# Substitutions in a minibinder against the terminase small subunit

The target is the terminase small subunit: MSLEDDIESQLKRDKRVLERGKSLQRLLQSSDFKSVIVNGFLREYALHLVYQRAKSTEDGDTTSRKIDAIAELKAYLDNVLAEAATAQKSVDEASDALVKIRNHEDEA

The starting design is a 66-residue minibinder: SNPTLADVIKLMGKGDTDELVAAAMKFLKTASSKELAKLLPALEKYSANGDVLTEEEADELIEKYQ

Predicted complex (target, then binder):
């Protein structure tokens, strides 16, 4: 396994991260995705669960699990965008490193 | 740190639903029954107003529940 192979593997991973972020950006512009996921699940259903939890005098384990699921999806979507924002820099760095290695023709 | 009841009610007056939902969900994980009883009328007013409070309405509720 050469240093070049390690850098190429990282570049592939970074490009996958970047492409996933671009796919999410397209979804966020979609009226169907906004209606069903952004407004429907992450806002309206979340508020419904807040109401259910606030009205309950009993332990709300089921409501709490549903709240956790919404929070996990929101966190996942935020992370997809955040990771994509840094992946462009990493792609540039990996590409530069490969050019330098190939120009020097070092053995790994 | 977890948001307080006042933090959640303040966000009802700010008009950013995403921040409100996030703060409310965190608050609910540790809220006592007494805290939930205070939150419920604020939520009912927020919903009755079409998912909004004015900043003045939010401040009034916060002062009531200090």
């Amino acid at each position: 396994m050469s240093l070049e192979d390690d850098i190429e593997s990282q570049l592939k991973r970074d490009k996958r991260v970047l492409e996933r972020g671009k796919s999410l950006q397209r979804l966020l512009q979609s009226s169907d995705f906004k209606s069903v996921i952004v407004n429907g699940f992450l806002r309206e259903y979340a508020l419904h669960l807040v109401y259910q939890r606030a009205k309950s005098t009993e332990d709300g384990d089921t409501t709490s699990r549903k709240i956790d699921a919404i929070a996990e999806l929101k966190a996942y979507l935020d992370n997809v965008l955040a990771e994509a924002a840094t992946a462009q820099k990493s792609v540039d760095e990996a590409s530069d490193a490969l050019v330098k290695i190939r120009n020097h023709e070092d053995e790994a | 740190s977890n948001p307080t009841l006042a933090d959640v009610i303040k966000l009802m007056g700010k008009g950013d639903t995403d921040e409100l939902v996030a703060a409310a969900m965190k608050f609910l994980k540790t809220a006592s029954s007494k805290e939930l009883a205070k939150l419920l009328p604020a939520l009912e007013k927020y919903s009755a107003n079409g998912d909004v409070l004015t900043e003045e309405e939010a401040d009034e509720l916060i002062e009531k529940y200090q």

All structures and binding outcomes described here are computed predictions, and none rests on an experiment.

## Binder helices 2 and 3 and the following loop

The first step makes two substitutions in binder helix 3, L43F+E44L, and the variant is predicted to lose affinity relative to the starting design. One enlarges a leucine to an aromatic ring, and the other replaces a carboxylate with a hydrocarbon side chain. Neither design can be placed reliably on the target, so contacts cannot explain the loss, and the two effects cannot be separated. The starting design remains the current lead.

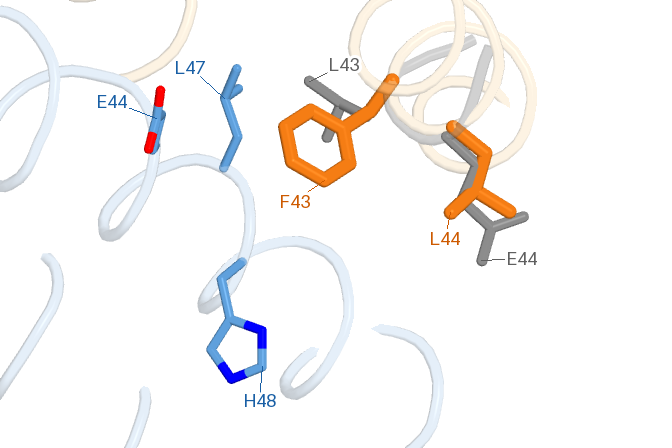
L43F+E44L near target E44, L47 and H48, with the old binder laid onto the new pose, old side chains in gray, new ones in orange and target residues in blue. The close-ups each come from a single predicted structure, whose polar contacts are dashed; some don't hold up in repeat predictions, and the text doesn't count them.

The next step tries M25K in helix 2, and the model suggests that it hinders recognition of the target. A flexible nonpolar side chain gives way to a charged one of similar length. The binder's position is uncertain with either residue, so a preference for nonpolar character is only a tentative inference. Methionine stays.

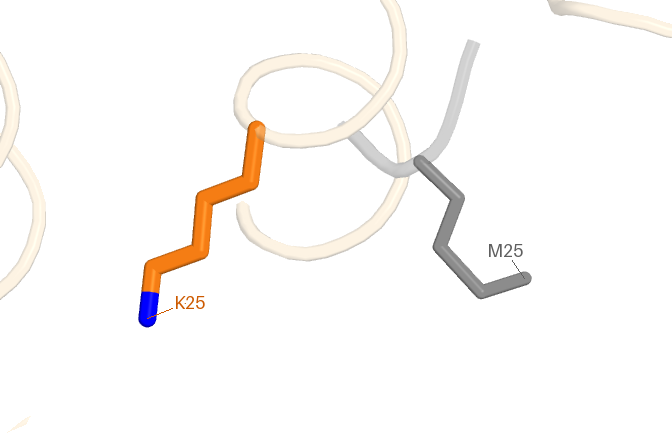
M25K, with the old binder laid onto the new pose and no target residue near enough to draw.

The L43K variant is compared with the current lead, and its predicted binding is judged worse. This substitution puts a positive charge in place of an aliphatic side chain on helix 3. Again there is no dependable geometry from which to read a cause, and the leucine is retained.

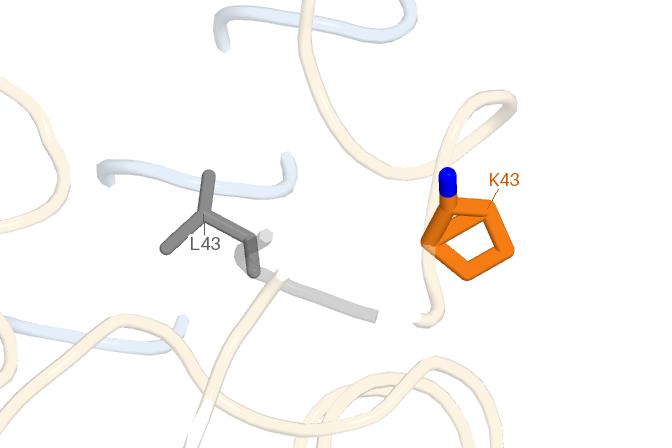
L43K, with the old binder superposed on the new pose and no target residue within drawing distance.

At the adjacent position, the E44K variant is expected to lose affinity. Lysine reverses the charge and replaces a hydrogen-bond acceptor with a donor. Either change could matter, but the modelled complexes are too uncertain to identify a partner on the target. The substitution is set aside.

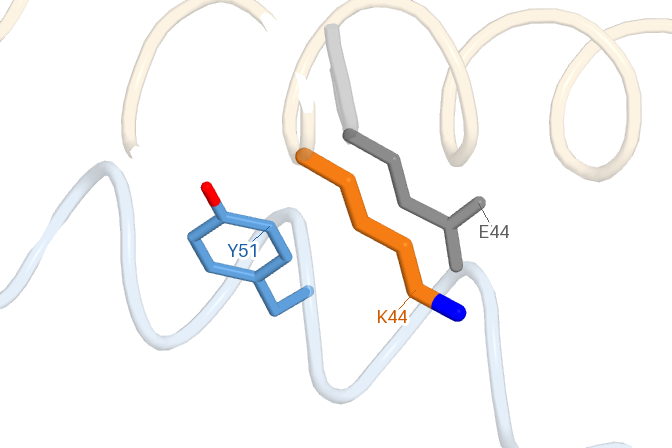
E44K in the binder, shown with target Y51.

For V21M, in helix 2, the calculations point to poorer recognition of the target. Both residues are nonpolar, but methionine is longer and more flexible than the compact, branched valine. Shape may therefore matter here, although no trustworthy contacts are available to support the idea. The starting design is still the current lead.

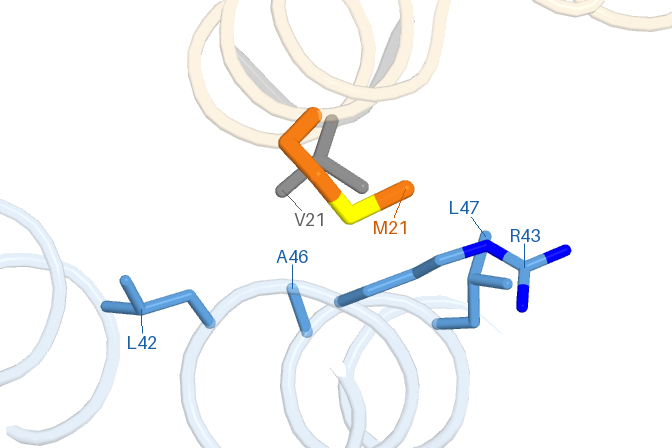
V21M beside target L42, R43, A46 and L47.

The following step introduces D51N in the loop after helix 3, and predicted binding is judged better than that of the current lead. The binder now adopts a well-defined position on the target, yet its N51 makes no persistent contact there, so direct contacts do not explain the gain. Asparagine keeps roughly the shape of aspartate while removing its negative charge, which might alter the loop's conformational preferences or the binder's overall electrostatics. D51N is carried forward, and its modelled complex gives a basis for interpreting individual side chains.

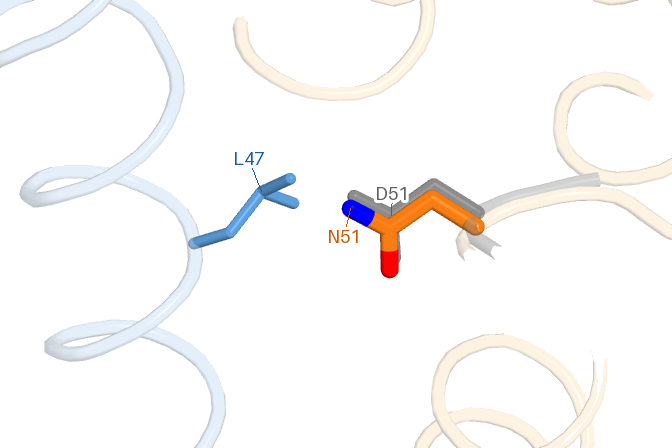
D51N in the binder loop, shown with target L47.

## The binder face across from the target helices

When M25K is made in the background containing D51N, the variant is predicted to lose a great deal of affinity. In the current lead, binder M25 rests against target I67 and A71, both nonpolar. With lysine, the binder no longer settles in a reliable position. A likely reason is that the charged amine would have to give up water against a surface that offers it little in return. This agrees with the earlier result for M25K, and methionine is kept.

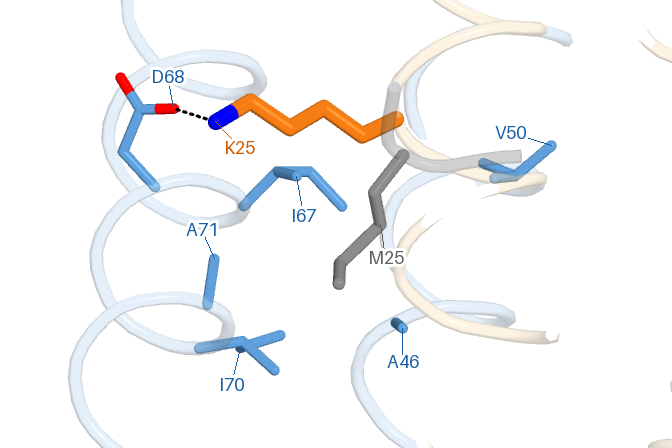
M25K among target A46, V50, I67, D68, I70 and A71.

The next step combines D18E+L40W, and the model suggests that the pair severely hinders recognition. Beforehand, binder D18 in helix 2 forms a salt bridge with target R43, while binder L40 in helix 3 lies against target Y51, A54 and K55. Afterwards, the arrangement of the complex is uncertain. Glutamate preserves the charge but carries it farther from the backbone, and tryptophan needs much more room than leucine. A displaced salt bridge and crowding are both plausible, but this step cannot distinguish them. Neither substitution is adopted.

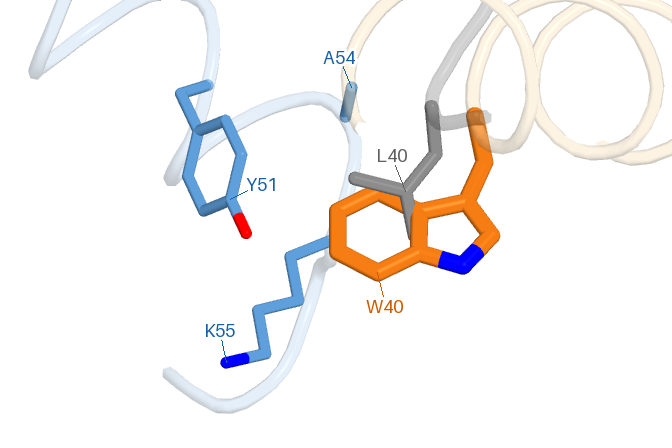
L40W, from the pair D18E+L40W, beside target Y51, A54 and K55.

## Binder helix 3 and target Y51

The L43I variant is set against the current lead, and its predicted binding is judged about equivalent. Isoleucine touches target V50 and Y51 just as leucine does, and elsewhere binder M25 picks up a contact with target A46. The site appears to accept either branching pattern in an aliphatic side chain of this size, in contrast to the lysine tried earlier. With no clear advantage to the change, binder L43 stays.

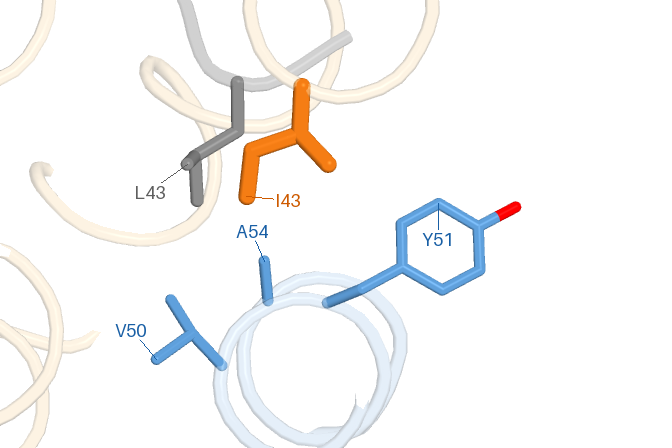
L43I facing target V50, Y51 and A54.

The E44V variant loses much of its predicted affinity. In the current lead, binder E44 both lies against target Y51 and forms a hydrogen bond with it. A tyrosine suits this arrangement, because its ring can meet the methylene groups of glutamate while its hydroxyl donates to the carboxylate. The valine side chain cannot make such a bond, and the variant has no well-defined placement on the target. Loss of the polar interaction is a reasonable explanation, and glutamate is retained.

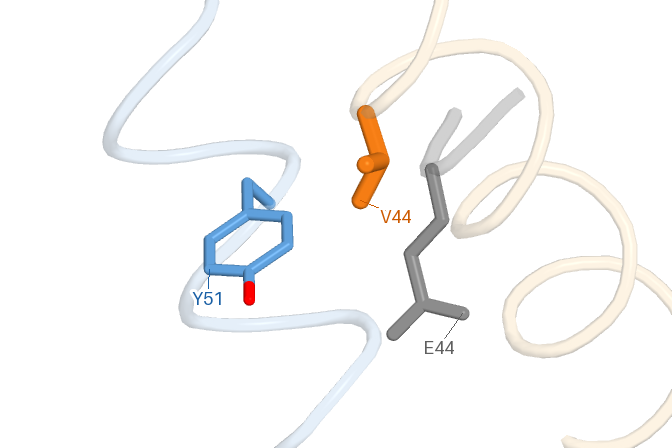
E44V on binder helix 3, next to target Y51.

The following step pairs L40K+S47M, both in helix 3, and the model suggests that together they enhance recognition of the target. Binder L40 touches target Y51, A54 and K55, whereas K40 touches only K55 in this variant. Binder S47 has no lasting contact with the target, but M47 reaches target L47 and Y51. The longer nonpolar side chain may extend the interface over a surface that serine cannot cover. That reading is attractive, since bringing two lysines together offers no obvious electrostatic benefit, but neither substitution is tested alone and the gain belongs to the pair. Both join D51N in the current lead.

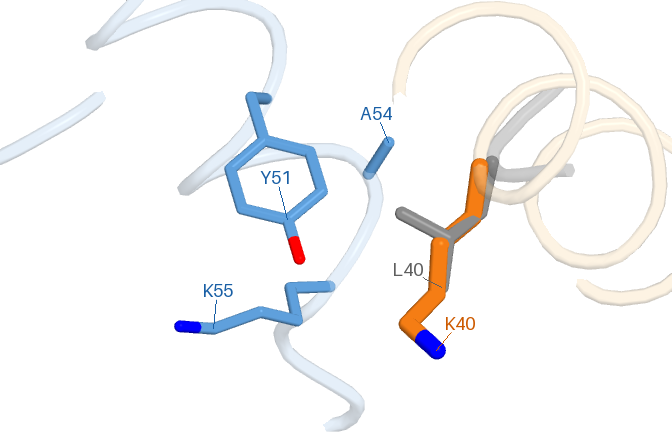
L40K, from the pair L40K+S47M, beside target Y51, A54 and K55.

The E44I variant is assessed against this updated lead, and its computed binding is far worse. Binder E44 still provides its hydrogen bond and close contact to target Y51 in the current lead, while the isoleucine variant cannot be positioned with confidence. Isoleucine offers more nonpolar surface than valine but likewise has no side-chain acceptor. Extra hydrocarbon therefore seems unable to make up for the carboxylate, and the substitution is dropped.

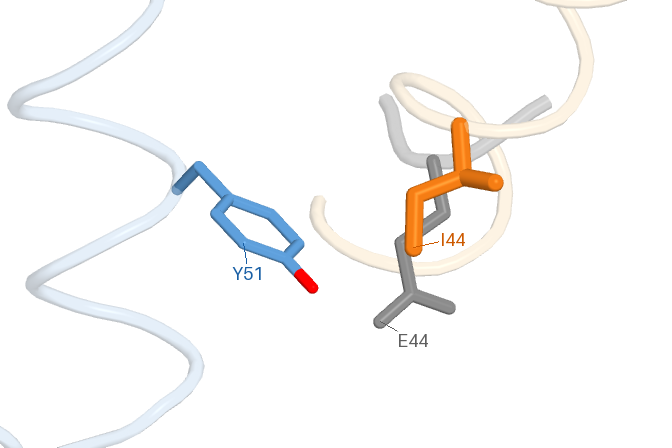
E44I in the binder, shown with target Y51.

## The surface from target R43 to K55

Back in helix 2, the L28V variant is predicted to gain affinity. Binder L28 contacts target V50 and R53, and the shorter valine keeps only R53. Elsewhere, binder L20 loses its contact with target L47, and binder V21 loses its contact with target A46. These losses do not themselves explain an improvement. The smaller side chain may let the helix settle at a more favorable angle, which would fit the changes some distance along it, but this is conjecture. L28V is carried forward alongside L40K, S47M and D51N.

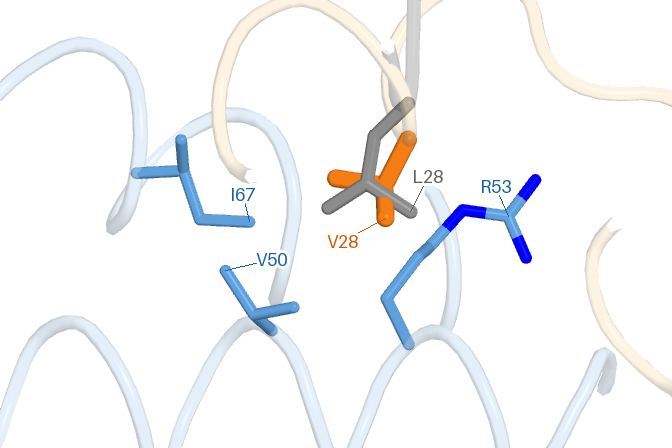
L28V near target V50, R53 and I67.

The next step combines V21I+K40A, and the model suggests little effect on recognition. Binder V21 lies against target L47, whereas I21 meets target R43, and binder Y46 gains a contact with target L47. At binder position 40, lysine now touches both target A54 and K55 in the current lead, and alanine preserves those contacts. The long, charged side chain thus appears dispensable, at least in the company of V21I, although offsetting effects are possible in a double variant. The current lead is unchanged.

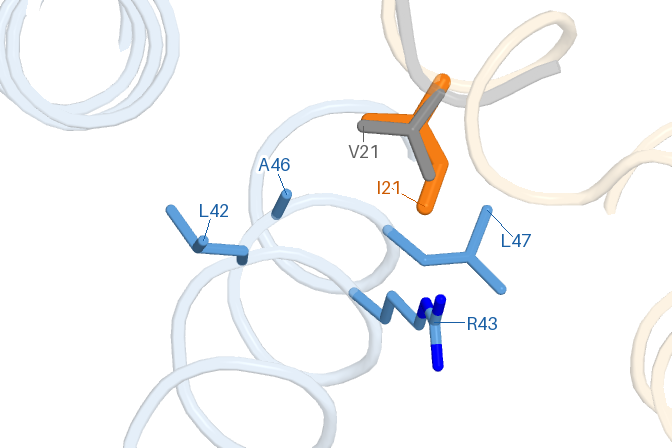
V21I, from the pair V21I+K40A, beside target L42, R43, A46 and L47.

The E44P variant is compared with the current lead, and its predicted binding is judged much worse. Proline still touches target Y51, but the hydrogen bond made by binder E44 is gone. Proline also lacks a backbone amide hydrogen and tends to distort helices, so it may disturb helix 3 as well. The outcome fits a need for the polar interaction without separating that need from a backbone effect. Glutamate stays.

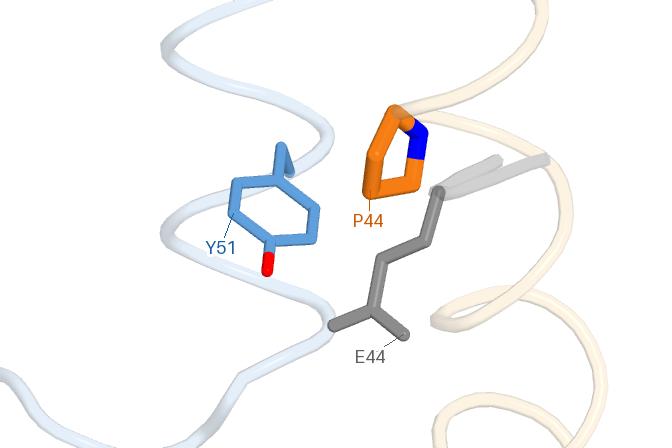
E44P on binder helix 3, opposite target Y51.

The D18Y variant, altered near the start of helix 2, is expected to lose affinity. Tyrosine gives up the salt bridge from binder D18 to target R43 and instead lies against target L42, R43 and K74. Binder V21 regains its contact with target A46, while binder M25 loses its contact with target A71. The ring reaches more of the target, but this apparently does not repay the loss of a complementary charge and the altered fit along the helix. Aspartate is retained.

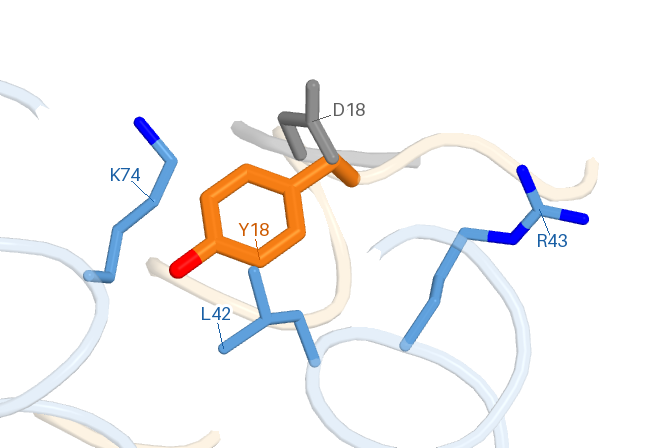
D18Y among target L42, R43 and K74.

For S33P, the calculations suggest essentially unchanged recognition of the target. Neither serine nor proline makes a sustained contact from this position at the beginning of binder helix 3. Proline is generally easier to accommodate in the first turn of a helix, where its missing amide hydrogen is not needed for the helical bonding pattern. That location and the absence of a target partner probably account for the contrast with E44P. The substitution is not carried forward.

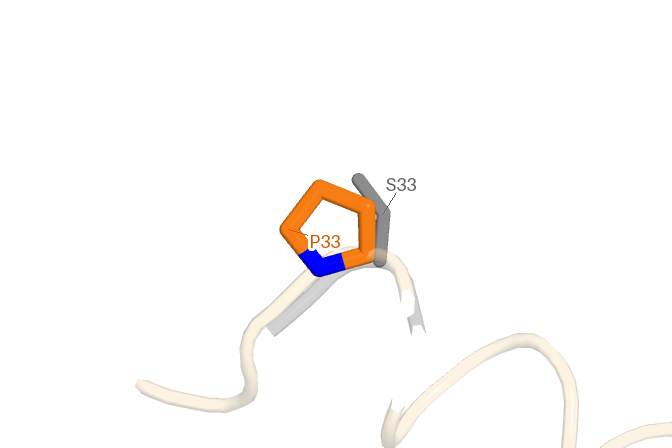
S33P in the binder, with no target residue close enough to be shown.

E44V is next evaluated in the current lead, which has acquired L28V, L40K and S47M since the earlier test, and its predicted binding is far worse. This time the complex is defined well enough to inspect: valine remains against target Y51, but the hydrogen bond is absent. Simply touching the tyrosine therefore appears insufficient. Valine, isoleucine and proline are all poorer helix formers than glutamate, which may contribute, but helix-compatible lysine also fares worse in the starting design. What every tested replacement shares is a side chain unable to accept a hydrogen bond. Binder E44 is kept.

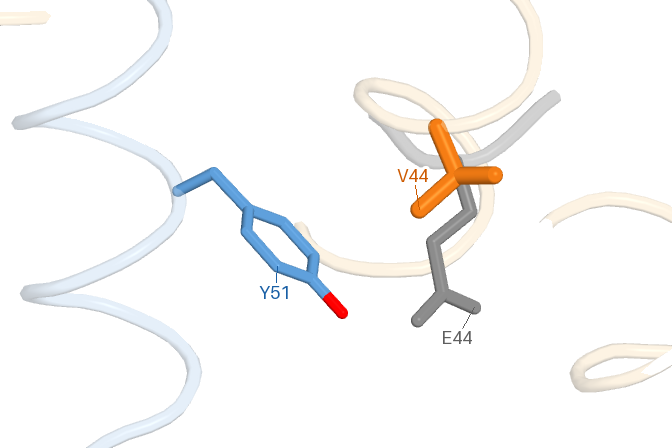
E44V in the binder, drawn with target Y51.

Made on its own, V21I gives a variant that roughly keeps its predicted affinity. As in the double variant, the contact from this position shifts from target L47 to target R43, and here binder T17 loses its own contact with R43. The extra carbon seems to redistribute contacts without a net benefit. The result also makes it less likely that V21I masks a substantial effect of K40A in the earlier pair. Valine remains in the current lead.

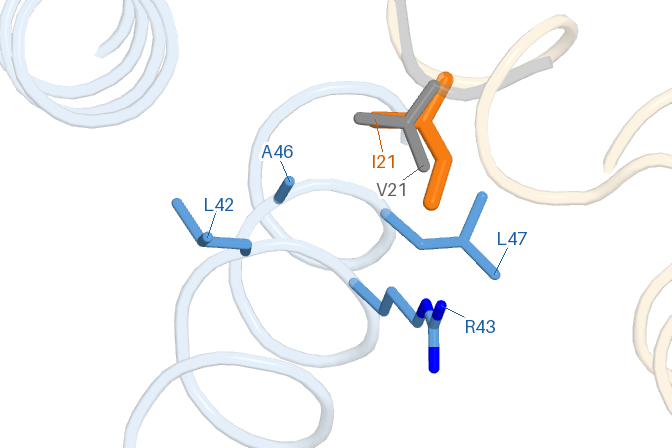
V21I alone, beside target L42, R43, A46 and L47.

## The interface as a whole

The best design overall carries L28V+L40K+S47M+D51N. Its predicted binding is far better than that of the starting design, and its interface is modelled with confidence.

Its sequence is: SNPTLADVIKLMGKGDTDELVAAAMKFVKTASSKELAKLKPALEKYMANGNVLTEEEADELIEKYQ

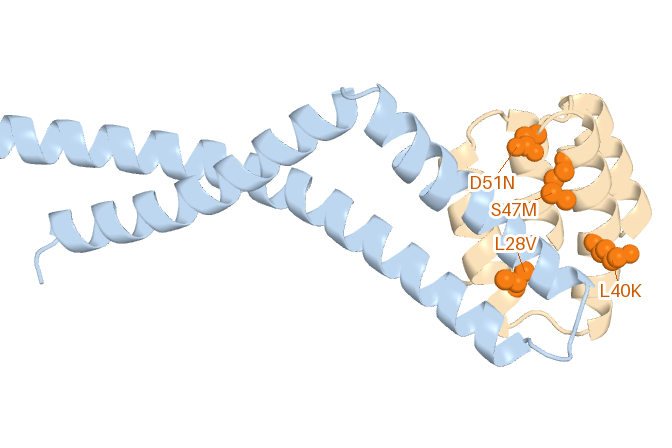
The whole final complex, with the target in pale blue, the binder in pale orange and the side chains that differ from the start as orange spheres.

The predictions favor a binder that lays two helices across a largely nonpolar, helical surface of the target and supplies specific partners for its polar groups. Target Y51 is central to helix 3, receiving contacts from binder L43, E44 and M47. The clearest preference is for glutamate at binder position 44, probably because of its hydrogen bond to that tyrosine. Position 43 suits a medium aliphatic residue, leucine or isoleucine, against target V50 and Y51. Methionine at position 47 is favored together with lysine at position 40, where alanine also appears acceptable beside target A54 and K55. Binder L36 and L39 add contacts with target A54, though neither is varied.

Along helix 2, the predictions favor aspartate at position 18 opposite target R43, valine or isoleucine at position 21, and methionine at position 25 against target I67, I70 and A71. At position 28, beside target R53, valine is preferred to leucine. The modelled interface also includes binder T17 against target R43, binder A24 against target V50, and a salt bridge from binder K29 to target D68, all untested by substitution. In the loop, asparagine is favored over aspartate at binder position 51 despite having no steady partner on the target.

The same predictions argue against removing the carboxylate at binder position 44, placing lysine at position 25 or 43, lengthening position 21 to methionine, or trading the salt bridge at position 18 for a tyrosine ring. Aromatic residues at positions 40 and 43, and glutamate at position 18, also warrant caution, although each is tested only as part of a pair. For this target, predicted binding seems to depend more on matching the size and polarity of each side chain to its site than on covering as much surface as possible.